# Mutating a minibinder against an archaeal phosphoesterase

A surface built from β-strands and a trailing loop poses a mixed chemical problem: a partner must satisfy exposed backbone groups, cover aromatic and aliphatic side chains, and accommodate charges of both signs. Here that surface belonged to an archaeal calcineurin-like phosphoesterase domain-containing protein, and the partner was a 93-residue minibinder. All structures and effects on binding were computed, and none was tested experimentally.

Target sequence: MKFLVITDLHQKASNIEWINSIIEKENPEGVLFLGDVTDMGTANDAVEIVSSIKCKTYVLPGNCDPRDLPDKIKAVATDMHGKTVKVGDYDLVGLGGSNITIFGTPFELTEEEIDSKLRPISKEGMILMTHAPAYGTLDHIPNGTSVGSPAIRKIVEEFHPIVALSGHIHEDIGAKYIDGTLFVNPGPAKDGCAAIVIIEDKRAYVRFIGPLDPA

Starting binder: RRRLARLVFTKEFLEAIRESVKRMFKKNYLPGLSDEELDAFVDFMINLLDGKPPSAPFDHSVEGDKAVMRIGNVTVLMEKRGDDLFVEFEEDN

Structure prediction before any mutation:
């Protein structure tokens, strides 16, 4: 089972042609779009961008996306904000937005909101897709400070995802395997970053596409 | 033992962004390696993908499409599957 994972396009719609070239080459079962489709744009901007992706797309909003993105995106993709869907033998579980930042972006959630939205829909061994990272993993800004969500960390520790996918932190691109979970940050699609996630025999692998260093 | 990562590489990727790959390995999995040792590690991976006899200044074994390398307390398990190199990093406690 193979997915193309992208995040943090920030409205650079010209990069969709490159994304479609990857889709043609890799023939994934779907695209997992971890949010920040727009850069403080409209839901119609997001619909236009996502409609041009030549693959089944599962999308959630990032903190820079409008609050009505989940409602509007259903016309062209699968809305993953606060949703669980079946993909093969796995539950794909999603939550958009970020935990609270100092920037006051359009789509931020408190830790209590994150827990209350994720916990009821989480499943043992799930594929977890969130815009914000779990606290302590792939969540370091350049000064070394961890800025991820403690609530997402707690969900991962309780439900043991096979893979936990996140974006938001453009500087902390990579992968880590912790306690049976493969964590992945594919890096920002605006900078030509993406990843292929491969799930085979209850094992998750990641292959990075594009730069591994921040721009 | 503690697993650190499960990654997949192609030759094209390793060649195109070699220095970034070396930095990622040093930061996350192989912090004790010099730049020259990181070059040798990446060259080992490329040689496996090319079907050439790989060599490195680390304890290693190669059997067909598989290799095992020991670097300090880290064990690296490698398997070529077509044009893909599957890599697992494990750390001794």
């Amino acid at each position: 089972m193979k997915f193309l994972v992208i995040t943090d396009l920030h409205q650079k719609a010209s990069n969709i042609e490159w994304i479609n070239s990857i889709i043609e080459k890799e023939n994934p079962e779907g695209v997992l779009f971890l949010g920040d489709v727009t850069d403080m744009g409209t839901a119609n901007d997001a619909v236009e961008i996502v409609s041009s992706i030549k693959c089944k797309t599962y999308v959630l909003p990032g903190n820079c996306d409008p609050r009505d993105l989940p409602d509007k995106i259903k016309a062209v993709a699968t809305d993953m904000h606060g949703k669980t869907v079946k993909v093969g033998d796995y539950d794909l579980v999603g939550l958009g937005g970020s935990n609270i930042t100092i920037f006051g972006t359009p789509f931020e959630l408190t830790e209590e909101e994150i827990d209350s939205k994720l916990r009821p829909i989480s499943k043992e061994g799930m594929i977890l897709m969130t815009h914000a990272p779990a606290y302590g993993t792939l969540d370091h800004i350049p000064n070394g400070t961890s800025v991820g969500s403690p609530a997402i960390r707690k969900i991962v520790e309780e439900f043991h995802p096979i893979v936990a996918l996140s974006g938001h932190i453009h500087e902390d691109i990579g992968a880590k395997y912790i306690d049976g979970t493969l964590f992945v940050n594919p890096g920002p699609a605006k900078d030509g970053c993406a990843a292929i996630v491969i799930i085979e025999d209850k094992r998750a692998y990641v292959r990075f596409i594009g730069p591994l260093d921040p721009a | 033992r503690r697993r650190l990562a499960r990654l997949v590489f192609t030759k094209e990727f390793l060649e195109a962004i070699r220095e970034s790959v070396k930095r990622m390995f040093k930061k996350n999995y192989l912090p004790g390696l010099s730049d020259e040792e990181l070059d040798a590690f990446v060259d080992f991976m490329i040689n496996l993908l090319d079907g050439k006899p790989p060599s490195a200044p680390f304890d290693h074994s190669v059997e067909g499409d598989k290799a095992v390398m020991r670097i300090g307390n880290v064990t690296v398990l490698m398997e070529k599957r077509g044009d893909d190199l599957f890599v697992e990093f494990e750390e001794d406690n």

Each step mutated the template, meaning the best binder up to that point, and was judged against it.

## Step 1: Leu4→Ser

The binder's loop residue Leu4 made a backbone hydrogen bond with target Tyr177. In silico, the serine variant's affinity was on par with the template's, and leucine stayed. Ser4 kept the bond and lay against Tyr177, while binder Arg3 lost its contact there. A backbone interaction presumably did not need leucine's bulk.

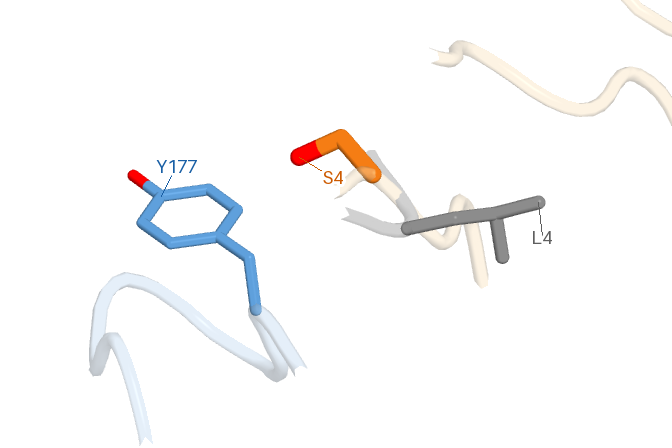
Leu4→Ser beside target Tyr177, with the old side chain in gray, the new one in orange and target residues in blue. In every panel, a dashed line is a polar contact in that particular model; the discussion ignores those that don't recur across predictions.

## Step 2: Leu4→Arg

The same leucine, backbone-bonded to target Tyr177, became arginine. Against the target, this form was predicted to perform far worse, and it was dropped. No reliable bound arrangement emerged. Since serine was tolerated, the trouble may have been a long cation added to an already arginine-rich terminus.

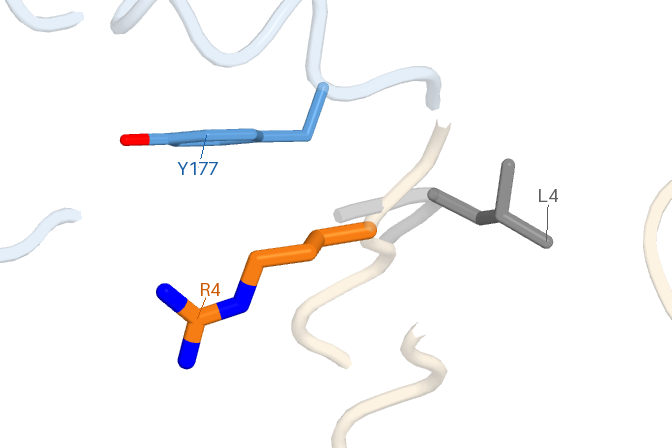
Leu4→Arg near target Tyr177, with the variant superimposed on the template's pose.

## Step 3: Phe86→Leu

Phe86, on the binder's fifth strand, rested against target Tyr205. With leucine there, the modeled grip was far weaker, so phenylalanine remained. The complex could not be placed with confidence. Leucine is hydrophobic too, but probably could not replace a broad aromatic face against the tyrosine.

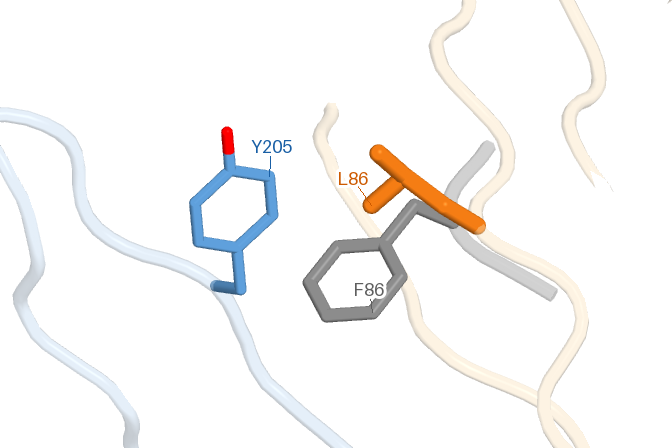
Phe86→Leu beside target Tyr205.

## Step 4: Arg23→Glu

Arg23, in the binder's first helix, formed a salt bridge with target Asp213. The variant's computed affinity fell steeply, and the mutation was discarded. There was no dependable pose to inspect, but the charge reversal would likely have turned attraction to Asp213 into repulsion.

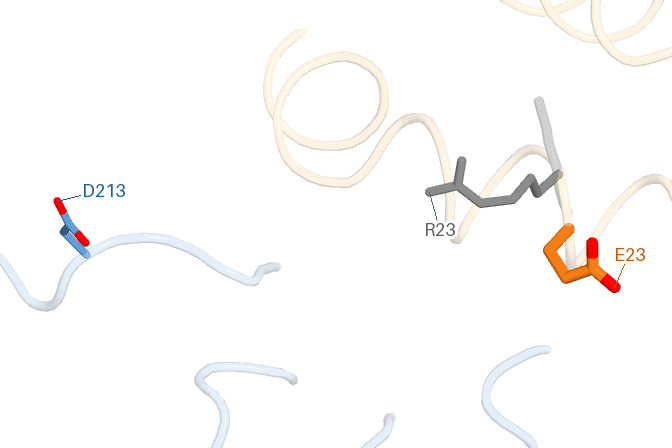
Arg23→Glu near target Asp213.

## Step 5: Phe13→Tyr

Phe13, in the same helix, lay against target Phe208, Ile209 and Leu212. The tyrosine form was predicted to perform better and became the template. Its ring stayed on Phe208 and Ile209, traded Leu212 for Gly210, and gained a hydrogen bond to the Gly210 backbone. The hydroxyl apparently added a polar anchor while preserving aromatic packing.

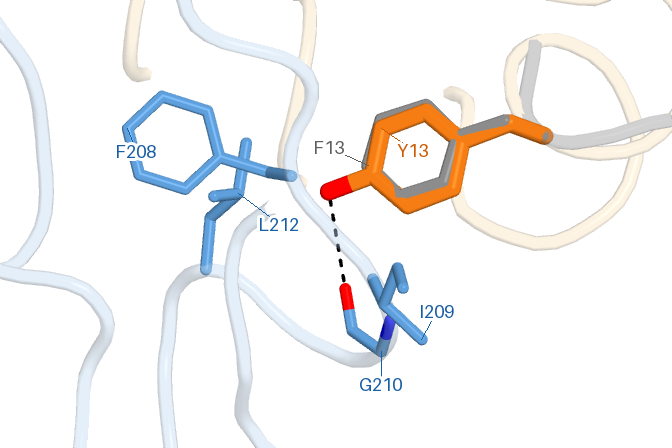
Phe13→Tyr among target Phe208, Ile209, Gly210 and Leu212.

## Step 6: Arg6→Pro

The binder's loop residue Arg6 touched target Arg203, Ala204 and Tyr205 and was backbone-bonded to Val206, with its charge close to that of Arg203. With proline, the binder was predicted to grip far better, and this became the template.

Pro6 kept the Tyr205 contact and the Val206 bond. Binder Ala5 settled against target Ala175 and Lys176, and binder Thr10 against Arg207, although the binder lost its bonds from Leu4 to Tyr177, Lys27 to Asp172 and Tyr29 to Ala175. Relief of charge repulsion was a likely benefit, perhaps helped by a stiffer loop.

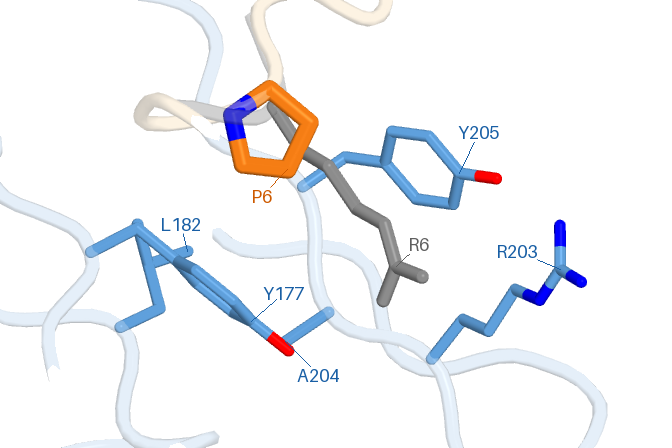
Arg6→Pro with target Tyr177, Leu182, Arg203, Ala204 and Tyr205.

## Step 7: Val8→Gln

Val8, on the binder's first strand, contacted target Tyr205 and Arg207 and shared backbone hydrogen bonding with Val206. In silico, affinity declined sharply with glutamine, so valine stayed. The model gave no trustworthy pose. A longer, flexible side chain may have disturbed the strand pairing that compact, β-branched valine supports.

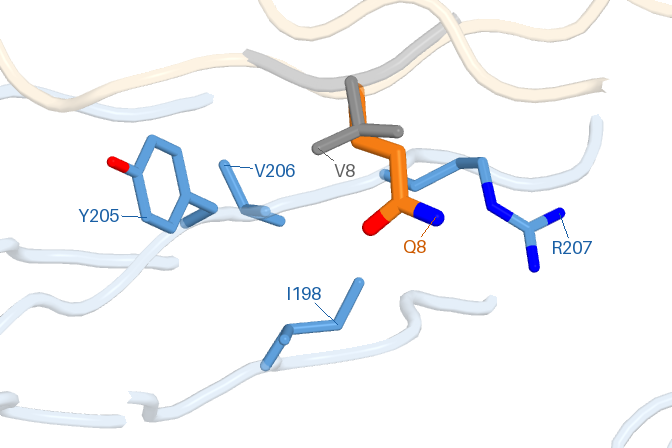
Val8→Gln overlaid on the template's pose, with target Ile198, Tyr205, Val206 and Arg207.

## Step 8: Phe86→Leu

This mutation returned on the template carrying Tyr13 and Pro6, where binder Phe86 still met target Tyr205. The leucine form was again predicted to perform far worse and was rejected. Its placement was again uncertain, suggesting that gains elsewhere could not cover for the missing ring.

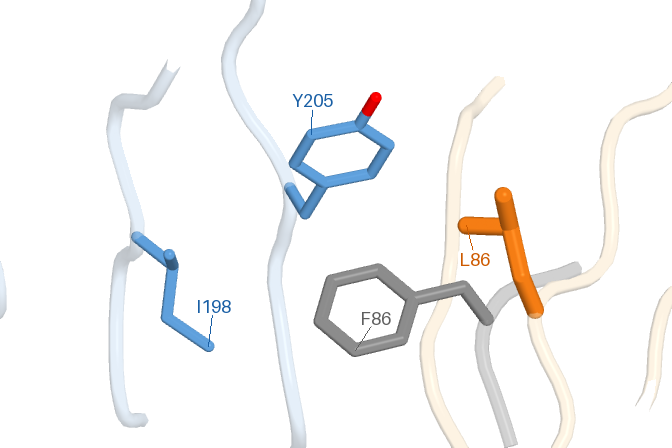
Phe86→Leu beside target Ile198 and Tyr205.

## Step 9: Phe9→Tyr

Phe9, on the binder's first strand, only grazed target Arg207. With tyrosine, the predicted grip was much weaker, and the template stood. Tyr9 found no consistent target contact, and the binder's Val8, Tyr13 and Asn28 lost contacts with Arg207, Gly210 and Lys176, respectively. The original slight contact hardly explained this; the hydroxyl may have unsettled the binder's own packing.

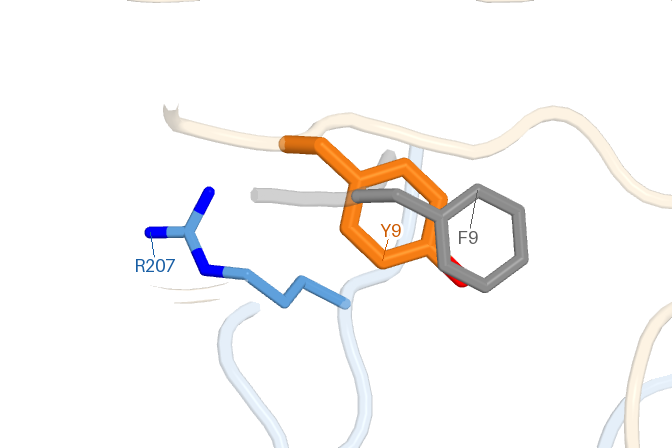
Phe9→Tyr near target Arg207.

## Step 10: Val8→Met

Binder Val8, lying against target Tyr205 and Arg207 and paired with Val206, was replaced by methionine. Computed affinity dropped far below the template's, and valine was retained. No convincing complex formed. Nonpolar methionine fared badly just as glutamine had, which pointed toward shape more than polarity.

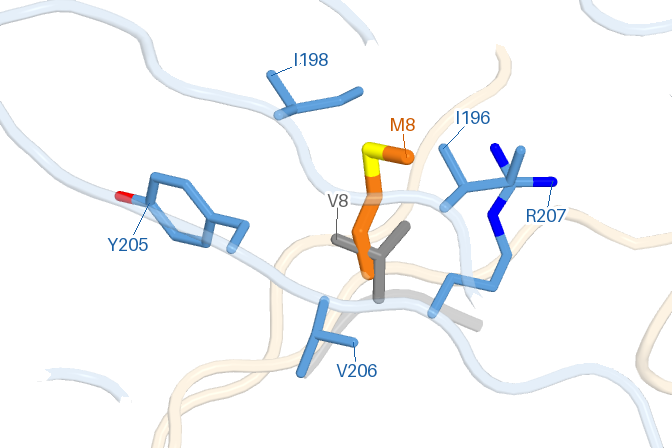
Val8→Met with target Ile196, Ile198, Tyr205, Val206 and Arg207.

## Step 11: Pro6→Leu

Binder Pro6 touched target Tyr205 and was backbone-bonded to Val206. The leucine form was predicted to perform worse, so proline stayed. Leu6 kept both interactions and reached Tyr177. The binder's Leu4, Lys27 and Tyr29 regained the bonds lost in step 6, while its Ala5 and Thr10 contacts disappeared. Proline seemed to favor a different seating of the loop, though this exchange of contacts did not clearly explain the decline.

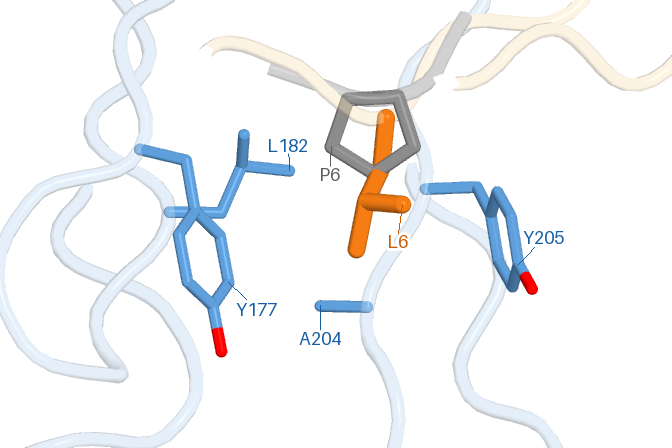
Pro6→Leu with target Tyr177, Leu182, Ala204 and Tyr205.

## Step 12: Ile17→Asn

Ile17, in the binder's first helix, by now only brushed target Gly210. With asparagine, the modeled grip improved, and this variant became the template. Asn17 lightly touched Gly210 and Pro211, and a salt bridge appeared elsewhere, between binder Asp84 and target Arg207. A polar residue may have suited this loosely covered spot, but the local contacts offered little explanation.

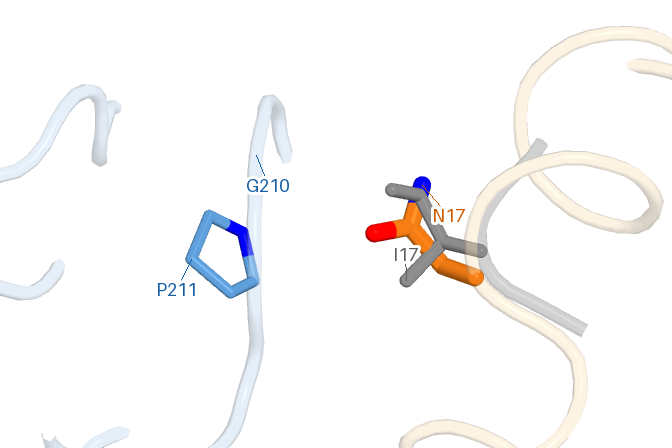
Ile17→Asn near target Gly210 and Pro211.

## Step 13: Asn17→Lys

The binder's new Asn17, skimming target Gly210 and Pro211, became lysine. In silico, affinity was about level with the template's, and asparagine was kept. Lys17 rested against Gly210. The position appeared to accept quite different polar side chains.

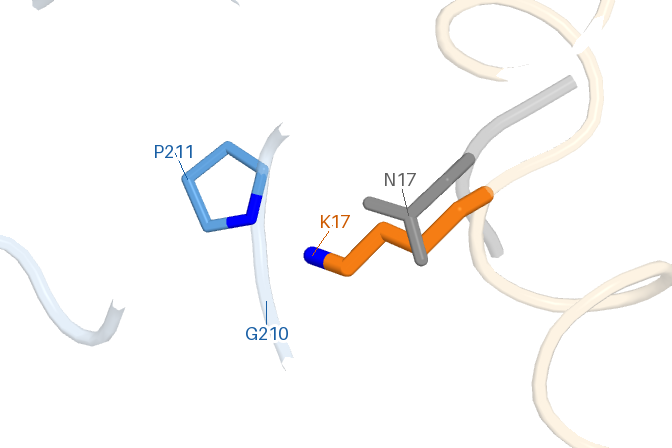
Asn17→Lys near target Gly210 and Pro211.

## Step 14: Val8→Met

Methionine was tried on the Asn17 template, where binder Val8 still met target Tyr205, Val206 and Arg207. This form was predicted to perform far worse and was set aside. This time a pose was available: Met8 kept the backbone bond and spread across Ile198, Tyr205, Val206 and Arg207, while binder Arg3 lost its hydrogen bond to Tyr177. The wider contact apparently came at the expense of fit.

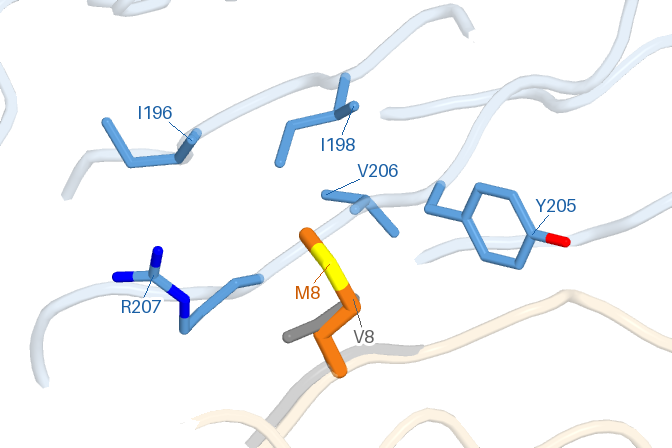
Val8→Met among target Ile196, Ile198, Tyr205, Val206 and Arg207.

## Step 15: Tyr13→Asn

Binder Tyr13 covered target Phe208, Ile209 and Gly210 and hydrogen-bonded to the Gly210 backbone. With asparagine, the predicted grip weakened greatly, so tyrosine stayed. Asn13 made only glancing contact with Arg207 and Phe208. It was probably too short to supply either the packing or the hydrogen bond.

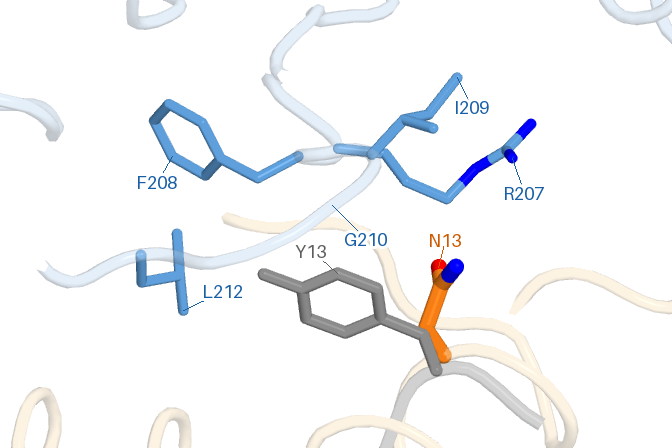
Tyr13→Asn with target Arg207, Phe208, Ile209, Gly210 and Leu212.

## Step 16: Val8→Trp

Tryptophan replaced binder Val8, against target Tyr205 and Arg207 and opposite Val206. Computed affinity declined steeply, and the mutation was not kept. Trp8 preserved those interactions and reached Ile196 and Ile198. The binder's first helix gained contacts, but its bonds from Arg3 to Tyr177, Asn28 to Lys176 and Arg81 to Glu200 were lost. The bulky ring plausibly shifted the whole binder.

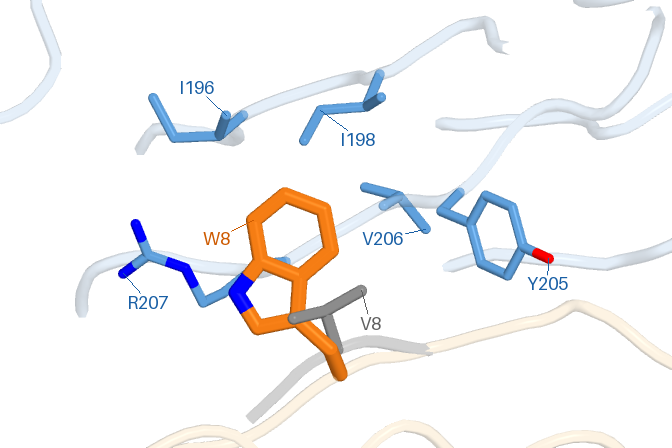
Val8→Trp among target Ile196, Ile198, Tyr205, Val206 and Arg207.

## Step 17: Glu88→Arg

Glu88, on the binder's fifth strand, formed a salt bridge with target Arg203 and both touched and hydrogen-bonded to Tyr205. The arginine form was predicted to perform far worse, leaving the template unchanged. Arg88 lost these interactions and lay against Arg203, positive beside positive. New backbone bonds at the binder's N-terminus apparently could not compensate.

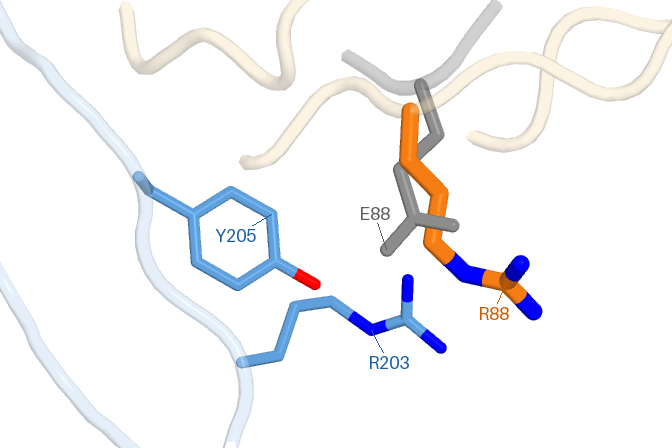
Glu88→Arg beside target Arg203 and Tyr205.

## Step 18: Pro6→Leu

Binder Pro6, resting on target Tyr205, was changed to leucine in the Asn17 background. The modeled grip was about the same, and proline was retained. Leu6 touched Tyr177, Ala204 and Tyr205 and was backbone-bonded to Val206, while binder Ala5 again lost its contacts. Read with step 11, this suggested that proline's edge depended on context, and that removing arginine accounted for much of the gain in step 6.

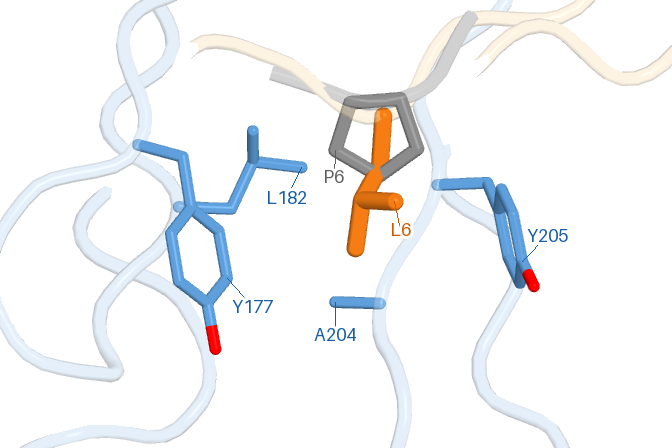
Pro6→Leu among target Tyr177, Leu182, Ala204 and Tyr205.

## What this target wants from a binder

The best design carried Arg6→Pro + Phe13→Tyr + Ile17→Asn. It was predicted to bind far better than the starting binder, with a confidently modeled interface.

Final binder: RRRLAPLVFTKEYLEANRESVKRMFKKNYLPGLSDEELDAFVDFMINLLDGKPPSAPFDHSVEGDKAVMRIGNVTVLMEKRGDDLFVEFEEDN

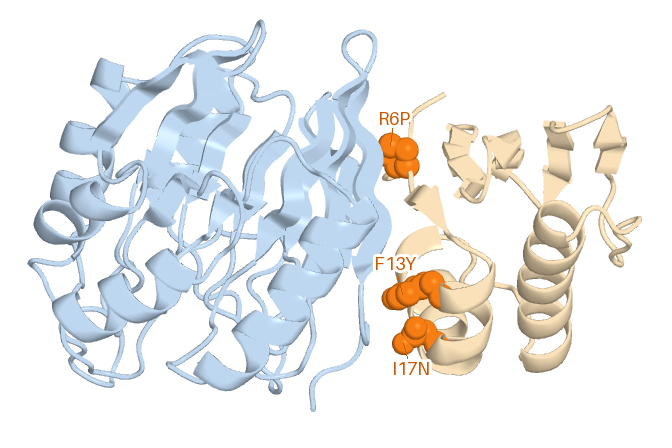
The final complex, with the target in pale blue, the binder in pale orange and side chains that differ from the start as orange spheres.

The predictions favored a binder strand paired with target Val206, with compact valine at binder position 8 against Tyr205 and Arg207. They favored an uncharged residue at 6, with proline matching or beating leucine, and aromatic rings on either side: Phe86 against target Ile198 and Tyr205, and Tyr13 over Phe208 and Ile209, bonded to the Gly210 backbone. Position 17 did better with a polar side chain.

Around this core they favored complementary charges, with binder Arg23 facing Asp213 and Glu88 facing Arg203. The binder's Arg81 and Asp84 also paired with Glu200 and Arg207, though neither was mutated.

The changes to avoid, by these predictions, were larger side chains at binder position 8, loss of the ring at 13 or 86, tyrosine at 9, arginine at 4, 6 or 88, and glutamate at 23. Touching more of the target did not by itself improve predicted binding.